Biochemist: The target is lysozyme from Vibrionaceae.

Target sequence: MRFNKLTGALLAGAIAVTGAFEGYRQISYQDVGGVWTACYGETLNIKQGDTFTKEQCDAMLASSLNKHNTPLEDIPQQLPTNVHLASLDLAYNIGTGAFKRSTMYRYLLNADYPPACHEIMKWRFVAGKDCAIRSNHCYGIVKRRDVVQQLCMGTIKINEALVQIGQMPLDKEIVEAMNATQ

Starting minibinder: RRRVRLSRRERETIKLFIRAFFGDDAEDVIRKVFAGDDDYFDFDDDEENLELRVFYLLVRRLFRRRR

Predicted structure:
């Protein structure tokens, strides 16, 4: 029996949080490596000239979040909802390969959630530059990790996190469904 | 529970999420929920209907303008 499969409620929370932090382009563009990219960083089957509606981009994000959840499904116990959301955001942003090799993932496997959550802020380097240093012009990553770490630790709840980052709160029924598995 | 009338745009968006979430089973789920041309989205108490109600609420949230 596998644990930590995404429910619709948890997926809705992940779309709201991760979608707020990812860049968003409805028209395809080439990244620095020349790879055709669209929506929230999607590259699979993206071609020059492709355009997508907002709804298509959001559904593509949902599909991608499902795929990025795979390492969490291998954890042999049920994660608390807040830890699951935070872990998924990091896995999405840094990639499942890096996430599976992380100290955070090792802590998650052992149900050591507070130290796992504190690993999140360590993932703040871009091209070898520490984003905590303002002159490196990527402080937005530090702000993201801080919100996600607070969510992971339970010091803010999902709707508090969303409001803090300028997003609409989730409907109460979604939050209730998200927490029903705890 | 309740039937909820959907616009065409809402219906198509929910179908996109059903496909993203249910994978190979998605078309069977869509067929069950929408029964051909029915614009209604029916909520029952089983696990499949809970997920579908969540997707309905998510779609409503996505169509709201940010204030």
């Amino acid at each position: 029996m596998r644990f930590n499969k995404l429910t619709g409620a948890l997926l809705a929370g992940a779309i709201a949080v991760t979608g707020a932090f990812e860049g968003y382009r409805q028209i395809s563009y080439q990244d620095v490596g020349g790879v055709w990219t669209a929506c929230y960083g999607e590259t699979l089957n993206i071609k020059q000239g492709d355009t997508f509606t907002k709804e298509q981009c959001d559904a593509m994000l949902a599909s991608s979040l499902n795929k990025h959840n795979t390492p969490l499904e291998d954890i042999p116990q049920q994660l608390p909802t807040n830890v699951h959301l935070a872990s998924l955001d990091l896995a999405y942003n840094i990639g499942t390969g890096a996430f599976k090799r992380s100290t955070m993932y090792r802590y998650l496997l052992n149900a050591d959630y507070p130290p796992a959550c504190h690993e999140i802020m360590k993932w703040r380097f871009v091209a070898g530059k520490d984003c905590a240093i303002r002159s490196n012009h990527c402080y937005g990553i530090v702000k993201r990790r801080d919100v996600v770490q607070q969510l992971c630790m339970g010091t803010i709840k999902i709707n508090e996190a969303l409001v803090q980052i300028g997003q609409m709160p989730l409907d109460k029924e979604i939050v209730e469904a998200m927490n029903a598995t705890q | 529970r309740r039937r909820v009338r959907l616009s065409r745009r809402e219906r198509e968006t929910i179908k996109l999420f059903i496909r993203a979430f249910f994978g190979d089973d998605a078309e069977d789920v869509i067929r069950k929920v929408f029964a051909g041309d029915d614009d209604y989205f029916d909520f029952d108490d089983d696990e499949e209907n809970l997920e579908l109600r969540v997707f309905y609420l998510l779609v409503r949230r996505l169509f709201r303008r940010r204030r």

Structural biologist: All the structures and binding outcomes here come from a model, and none is measured.

Biochemist: What do the binder changes p.Glu51Lys and p.Arg66Lys do?

Structural biologist: They are predicted to diminish binding, so the start remains the running best. Binder Glu51 rests against target Thr7 and hydrogen-bonds to the Gly8 backbone, while binder Arg66 has no lasting partner. Charge reversal may break that bond, but the mutant cannot be placed reliably.

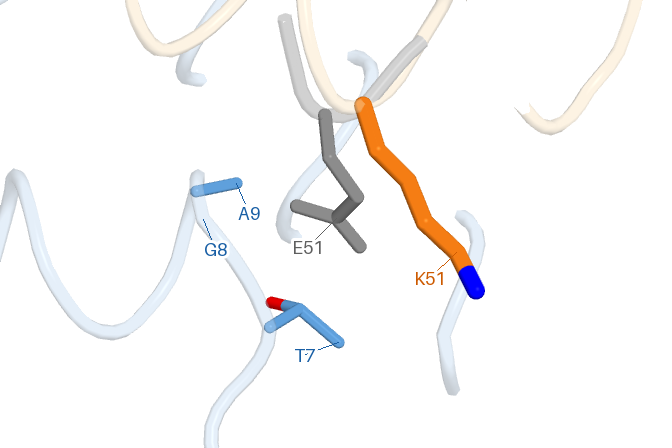
The p.Glu51Lys change, old side chain gray and new orange, beside target Thr7, Gly8 and Ala9 in blue. The close-ups each come from a single predicted structure, whose polar contacts are dashed; a bond that most other predictions lack is treated as absent in the text.

Biochemist: And p.Phe21Met with p.Val54Ile?

Structural biologist: This mutant outperforms the start in silico and becomes the running best. In the binder's first helix, position 21 trades target Leu6, Thr7 and Gly8 for Leu11 and Asn66. In its third helix, Ile54 keeps target Gly8 and Ala9 and adds Ile174 and Ala177. Binder Leu58 also gains target Leu11 and Ile15. Isoleucine's extra carbon plausibly fills a hydrophobic gap, though either change could be responsible.

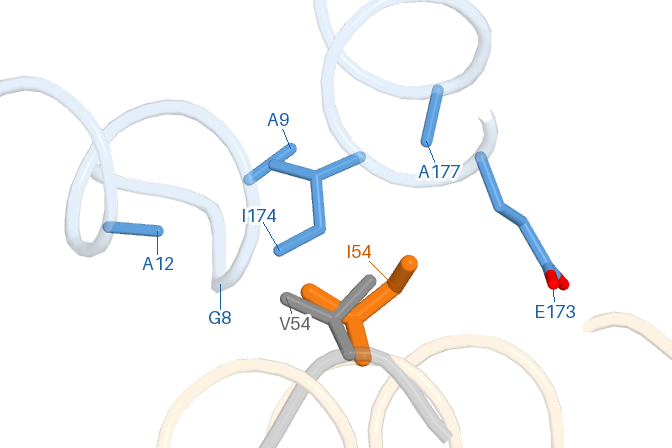
The p.Val54Ile change among target Gly8, Ala9, Ile174 and Ala177.

Biochemist: How about p.Leu16Phe and p.Arg64Val?

Structural biologist: That mutant is far less likely to bind, by the model, and is dropped. Binder Leu16 lies against target Glu55, Gln56 and Ala59, and binder Arg64, in the tail, against target Met168. A ring might crowd the first site, or valine fall short of the second, but no dependable complex emerges to tell.

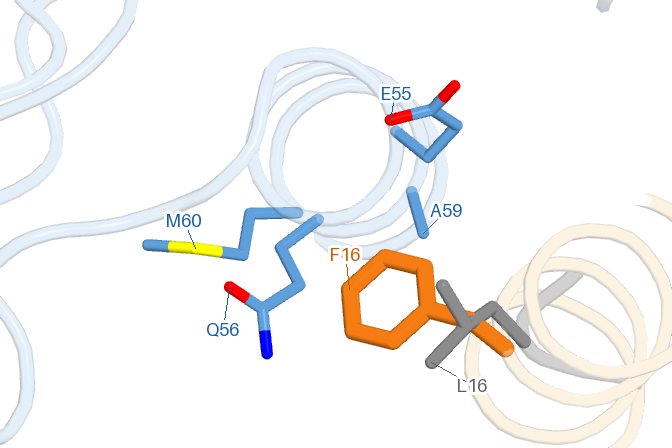
The p.Leu16Phe change, overlaid on the earlier pose, near target Glu55, Gln56 and Ala59.

Biochemist: What happens with p.Leu57Pro and p.Leu62Lys?

Structural biologist: They are computed to be highly unfavorable, and neither is kept. Binder Leu57 touches target Glu173 and Ile174; binder Leu62 touches target Asp58 and makes a backbone hydrogen bond to target Lys54. The new arrangement is uncertain, but proline probably distorts the third helix, which holds both positions.

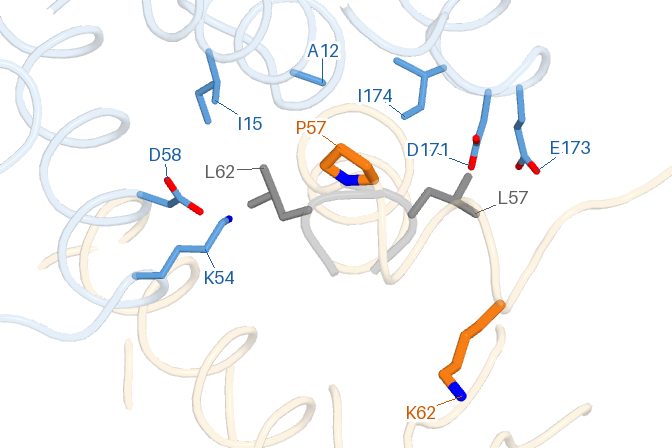
The p.Leu57Pro and p.Leu62Lys changes, overlaid on the earlier pose, near target Lys54, Asp58, Glu173 and Ile174.

Biochemist: And p.Glu51Leu with p.Leu62Met?

Structural biologist: The pair underperforms in silico, so the running best stands. Binder Met62 keeps target Asp58 and adds Glu55, but binder Leu51 loses the hydrogen bond and only grazes target Gly8. Packing also thins elsewhere, including between binder Ile54 and target Ala177. These losses may outweigh the gains.

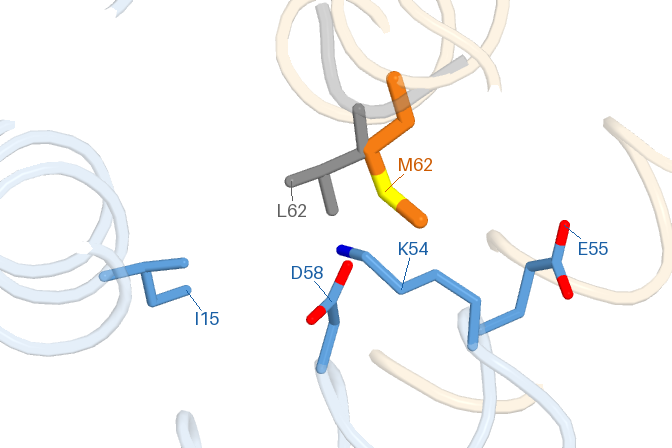
The p.Leu62Met change beside target Glu55 and Asp58.

Biochemist: What about p.Leu16Ile and p.Leu62Phe?

Structural biologist: They are predicted to diminish binding sharply and are discarded. Both binder leucines meet the target stretch from Lys54 to Ala59. Branching near the backbone or a bulky ring may fit poorly there, although the mutant's contacts are unresolved.

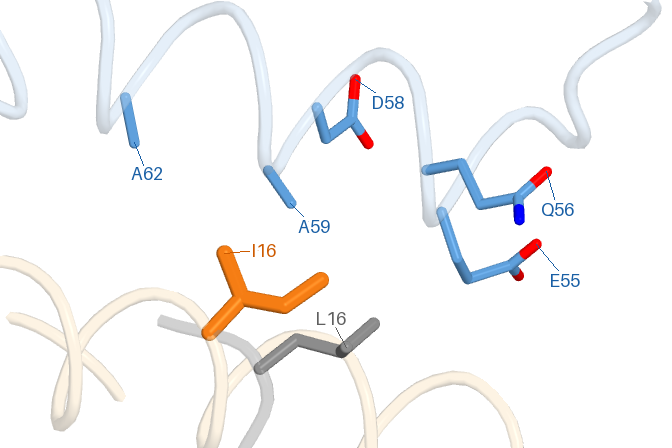
The p.Leu16Ile change near target Glu55, Gln56 and Ala59.

Biochemist: How do p.Arg61Thr and p.Arg64His fare?

Structural biologist: They underperform badly in silico, leaving the running best in place. Both binder arginines touch target Met168; binder Arg61, in the third helix, also hydrogen-bonds to that residue's backbone and contacts target Leu170. Arginine offers a long packing surface tipped with hydrogen-bond donors, and shorter residues may lack the reach. The model settles on no trustworthy placement.

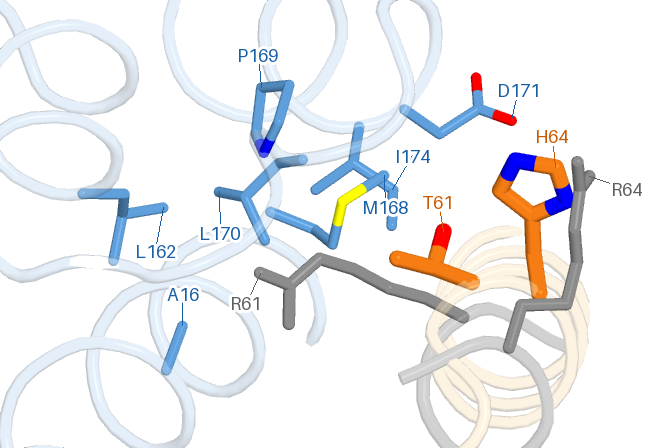
The p.Arg61Thr and p.Arg64His changes near target Met168, Pro169 and Leu170.

Biochemist: And p.Asp39Gly with p.Arg65Leu?

Structural biologist: This mutant is more likely to bind, by the model, and takes over as the running best. Binder loop position 39 has no stable target contact before or after. In the tail, Arg65 sits near the target's similarly positive Lys54, whereas Leu65 leans on target Met168. Exchanging repulsion for hydrophobic contact is a reasonable explanation, but the glycine may contribute too.

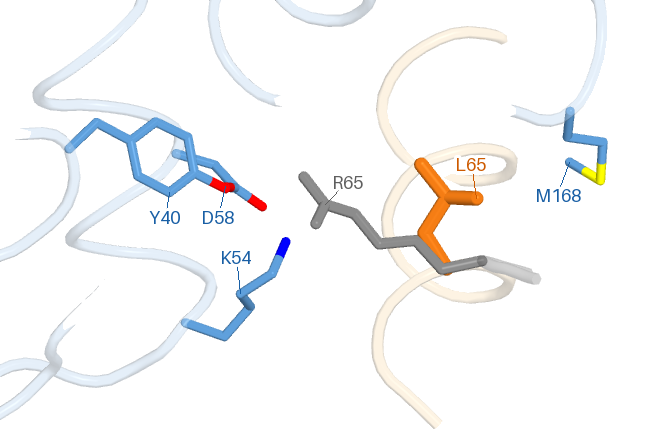
The p.Arg65Leu change with target Lys54 and Met168.

Biochemist: What do p.Arg9Glu and p.Leu62Met do?

Structural biologist: They are computed to be unfavorable and are left behind. Binder Arg9, in the first helix, forms a salt bridge with target Glu55, which glutamate cannot replace and may repel. Binder Met62 again touches target Glu55 and Asp58, while binder Met21 and Arg64 lose target Ala62 and Met168, respectively.

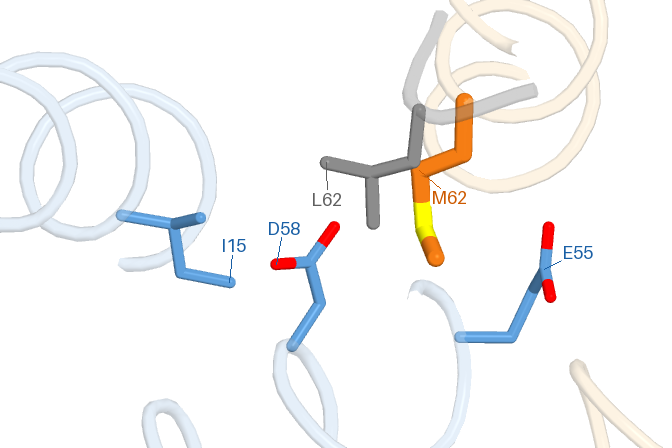
The p.Leu62Met change among target Ile15, Glu55 and Asp58.

Biochemist: How about p.Glu51Leu with p.Leu62Trp?

Structural biologist: By the model, this mutant is much less likely to bind, so it is set aside. Leucine cannot reproduce binder Glu51's hydrogen bond to target Gly8, and tryptophan may be too large beside target Asp58. Both are inferences, since the binder's position is uncertain.

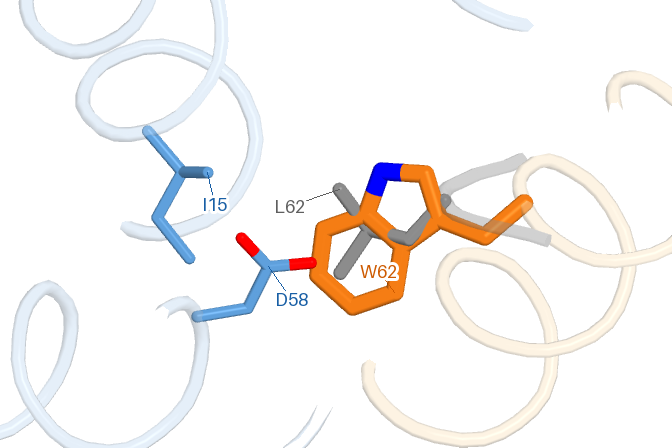
The p.Leu62Trp change beside target Ile15 and Asp58.

Biochemist: And p.Leu58Met with p.Arg66Lys?

Structural biologist: Predicted binding is about the same, and the running best stays. In the binder's third helix, Met58 retains target Leu11 and Ala12 but loses Ile15. Binder Arg66, which now touches target Lys54 and forms a salt bridge with Glu55, gives way to a lysine that holds neither. Those contacts appear dispensable.

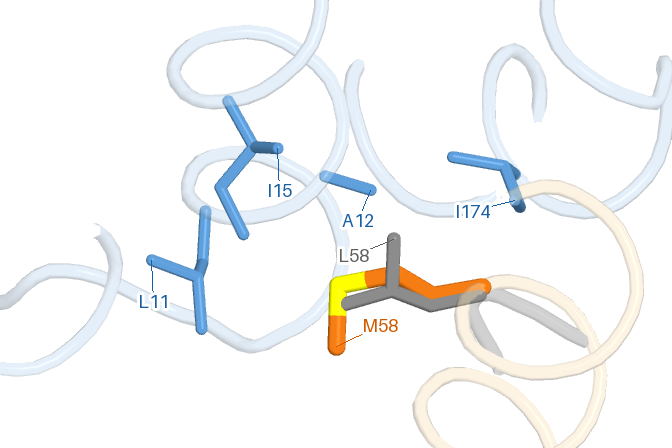
The p.Leu58Met change near target Leu11, Ala12 and Ile15.

Biochemist: What about p.Glu51Asp and p.Ile54Val?

Structural biologist: Together they are predicted to diminish binding, and neither carries forward. Binder Asp51 preserves the bond to target Gly8, but binder Val54 no longer reaches target Ile174 and Ala177, and binder Met21 loses target Ala62. This again suggests that isoleucine's reach matters, without isolating it.

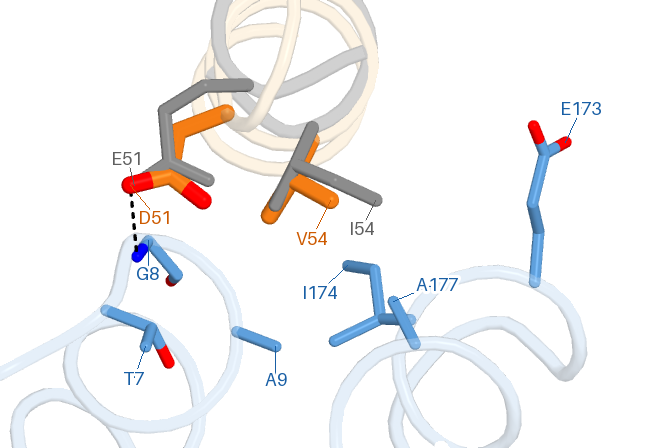
The p.Glu51Asp and p.Ile54Val changes with target Gly8, Ala9, Ile174 and Ala177.

Biochemist: How do p.Phe17Val and p.Phe63Arg fare?

Structural biologist: They are computed to be strongly unfavorable and are dropped. Binder Phe17, in the first helix, spans target Ile15, Asp58, Ala59 and Ala62; valine merely brushes target Leu11 and Ala62. Binder Phe63, just past the third helix, rests on target Glu55, whereas arginine finds no steady partner despite its complementary charge. Binder Thr13 also loses that glutamate. Lost packing at either site could explain the result.

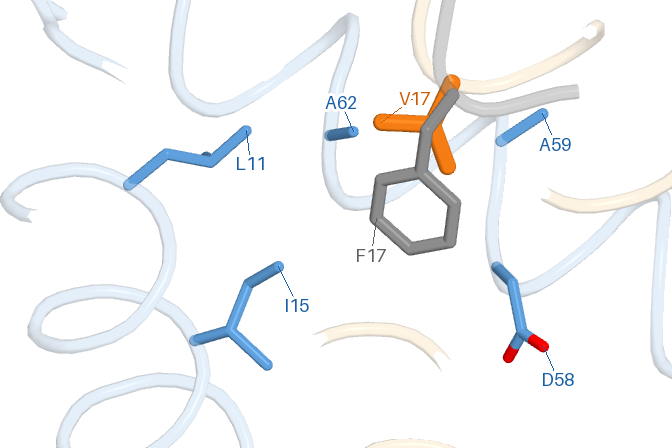
The p.Phe17Val change among target Leu11, Ile15, Asp58, Ala59 and Ala62.

Biochemist: And p.Thr13His with p.Arg61Val?

Structural biologist: This mutant greatly underperforms in silico, so the running best holds. Histidine may crowd target Glu55, which binder Thr13 touches. Valine cannot supply binder Arg61's hydrogen bond to target Met168 and may not reach target Leu170. There is no reliable complex to separate these possibilities.

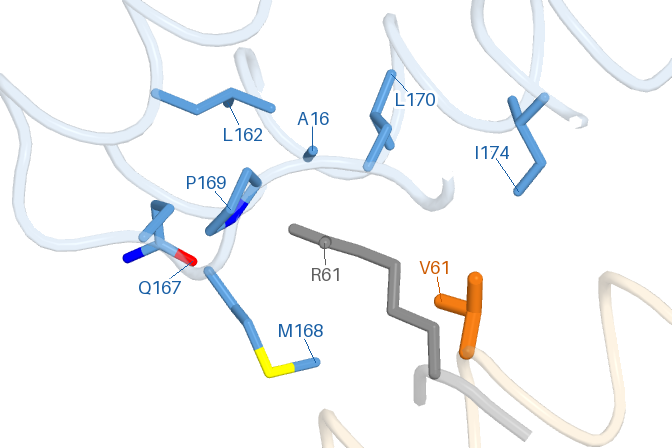
The p.Arg61Val change, overlaid on the earlier pose, near target Met168, Pro169 and Leu170.

Biochemist: What do p.Phe17Leu and p.Asp42Asn do?

Structural biologist: They are predicted to boost binding, giving a new running best. Binder Leu17 gives up the ring's broad packing and only skims target Ala59 and Ala62, while binder position 42, on the second strand, has no persistent target contact either way. The binder shifts: its Arg9 and Thr13 gain target Gln56, its Leu16 moves from target Glu55 and Gln56 to Ala59, and its Arg9 salt bridge disappears. These contacts do not clearly explain the improvement.

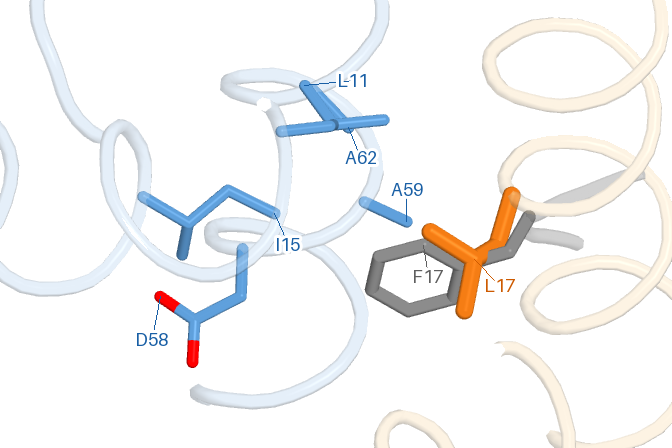
The p.Phe17Leu change near target Ile15, Asp58, Ala59 and Ala62.

Biochemist: Which design is best overall?

Structural biologist: The one carrying p.Phe17Leu, p.Phe21Met, p.Asp39Gly, p.Asp42Asn, p.Val54Ile and p.Arg65Leu. By the model, it is far more likely to bind than the start, and its interface is confidently predicted.

Its sequence: RRRVRLSRRERETIKLLIRAMFGDDAEDVIRKVFAGDDGYFNFDDDEENLELRIFYLLVRRLFRLRR

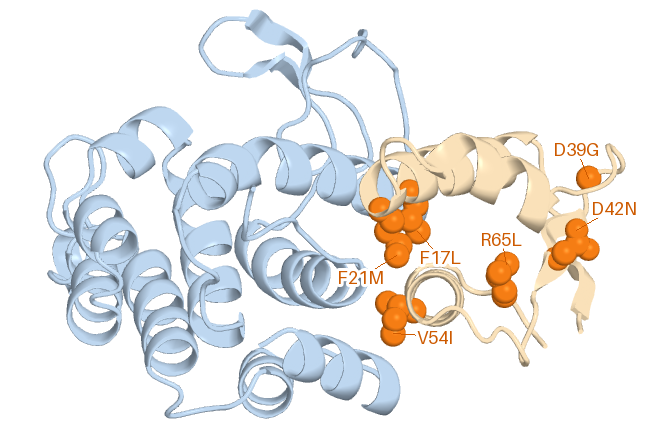
The whole final complex, target pale blue and binder pale orange, with side chains that differ from the start as orange spheres.

Biochemist: What does this target want from a binder?

Structural biologist: The predictions favor two helices that combine hydrophobic packing with hydrogen bonds to the target's backbone. On the binder's third helix, that means isoleucine at 54, bridging target Gly8 and Ala9 to Ile174 and Ala177, leucines at 57 and 62, and leucine or methionine at 58. Binder Glu51 and the long Arg61 bond to the target backbone at Gly8 and at Met168 and Pro169, respectively.

On the binder's first helix, they favor Arg9, Thr13 and Leu16 along the target helix beginning at Glu55, with leucine at 17 and methionine at 21. Binder Phe63 covers target Glu55.

They disfavor proline in the third helix, a short residue at 61, charge reversal at 9 or 51, valine at 17 or 54, and replacing binder Leu16, Leu62 or Phe63. Because every mutant pairs two changes, each single-position preference remains an inference.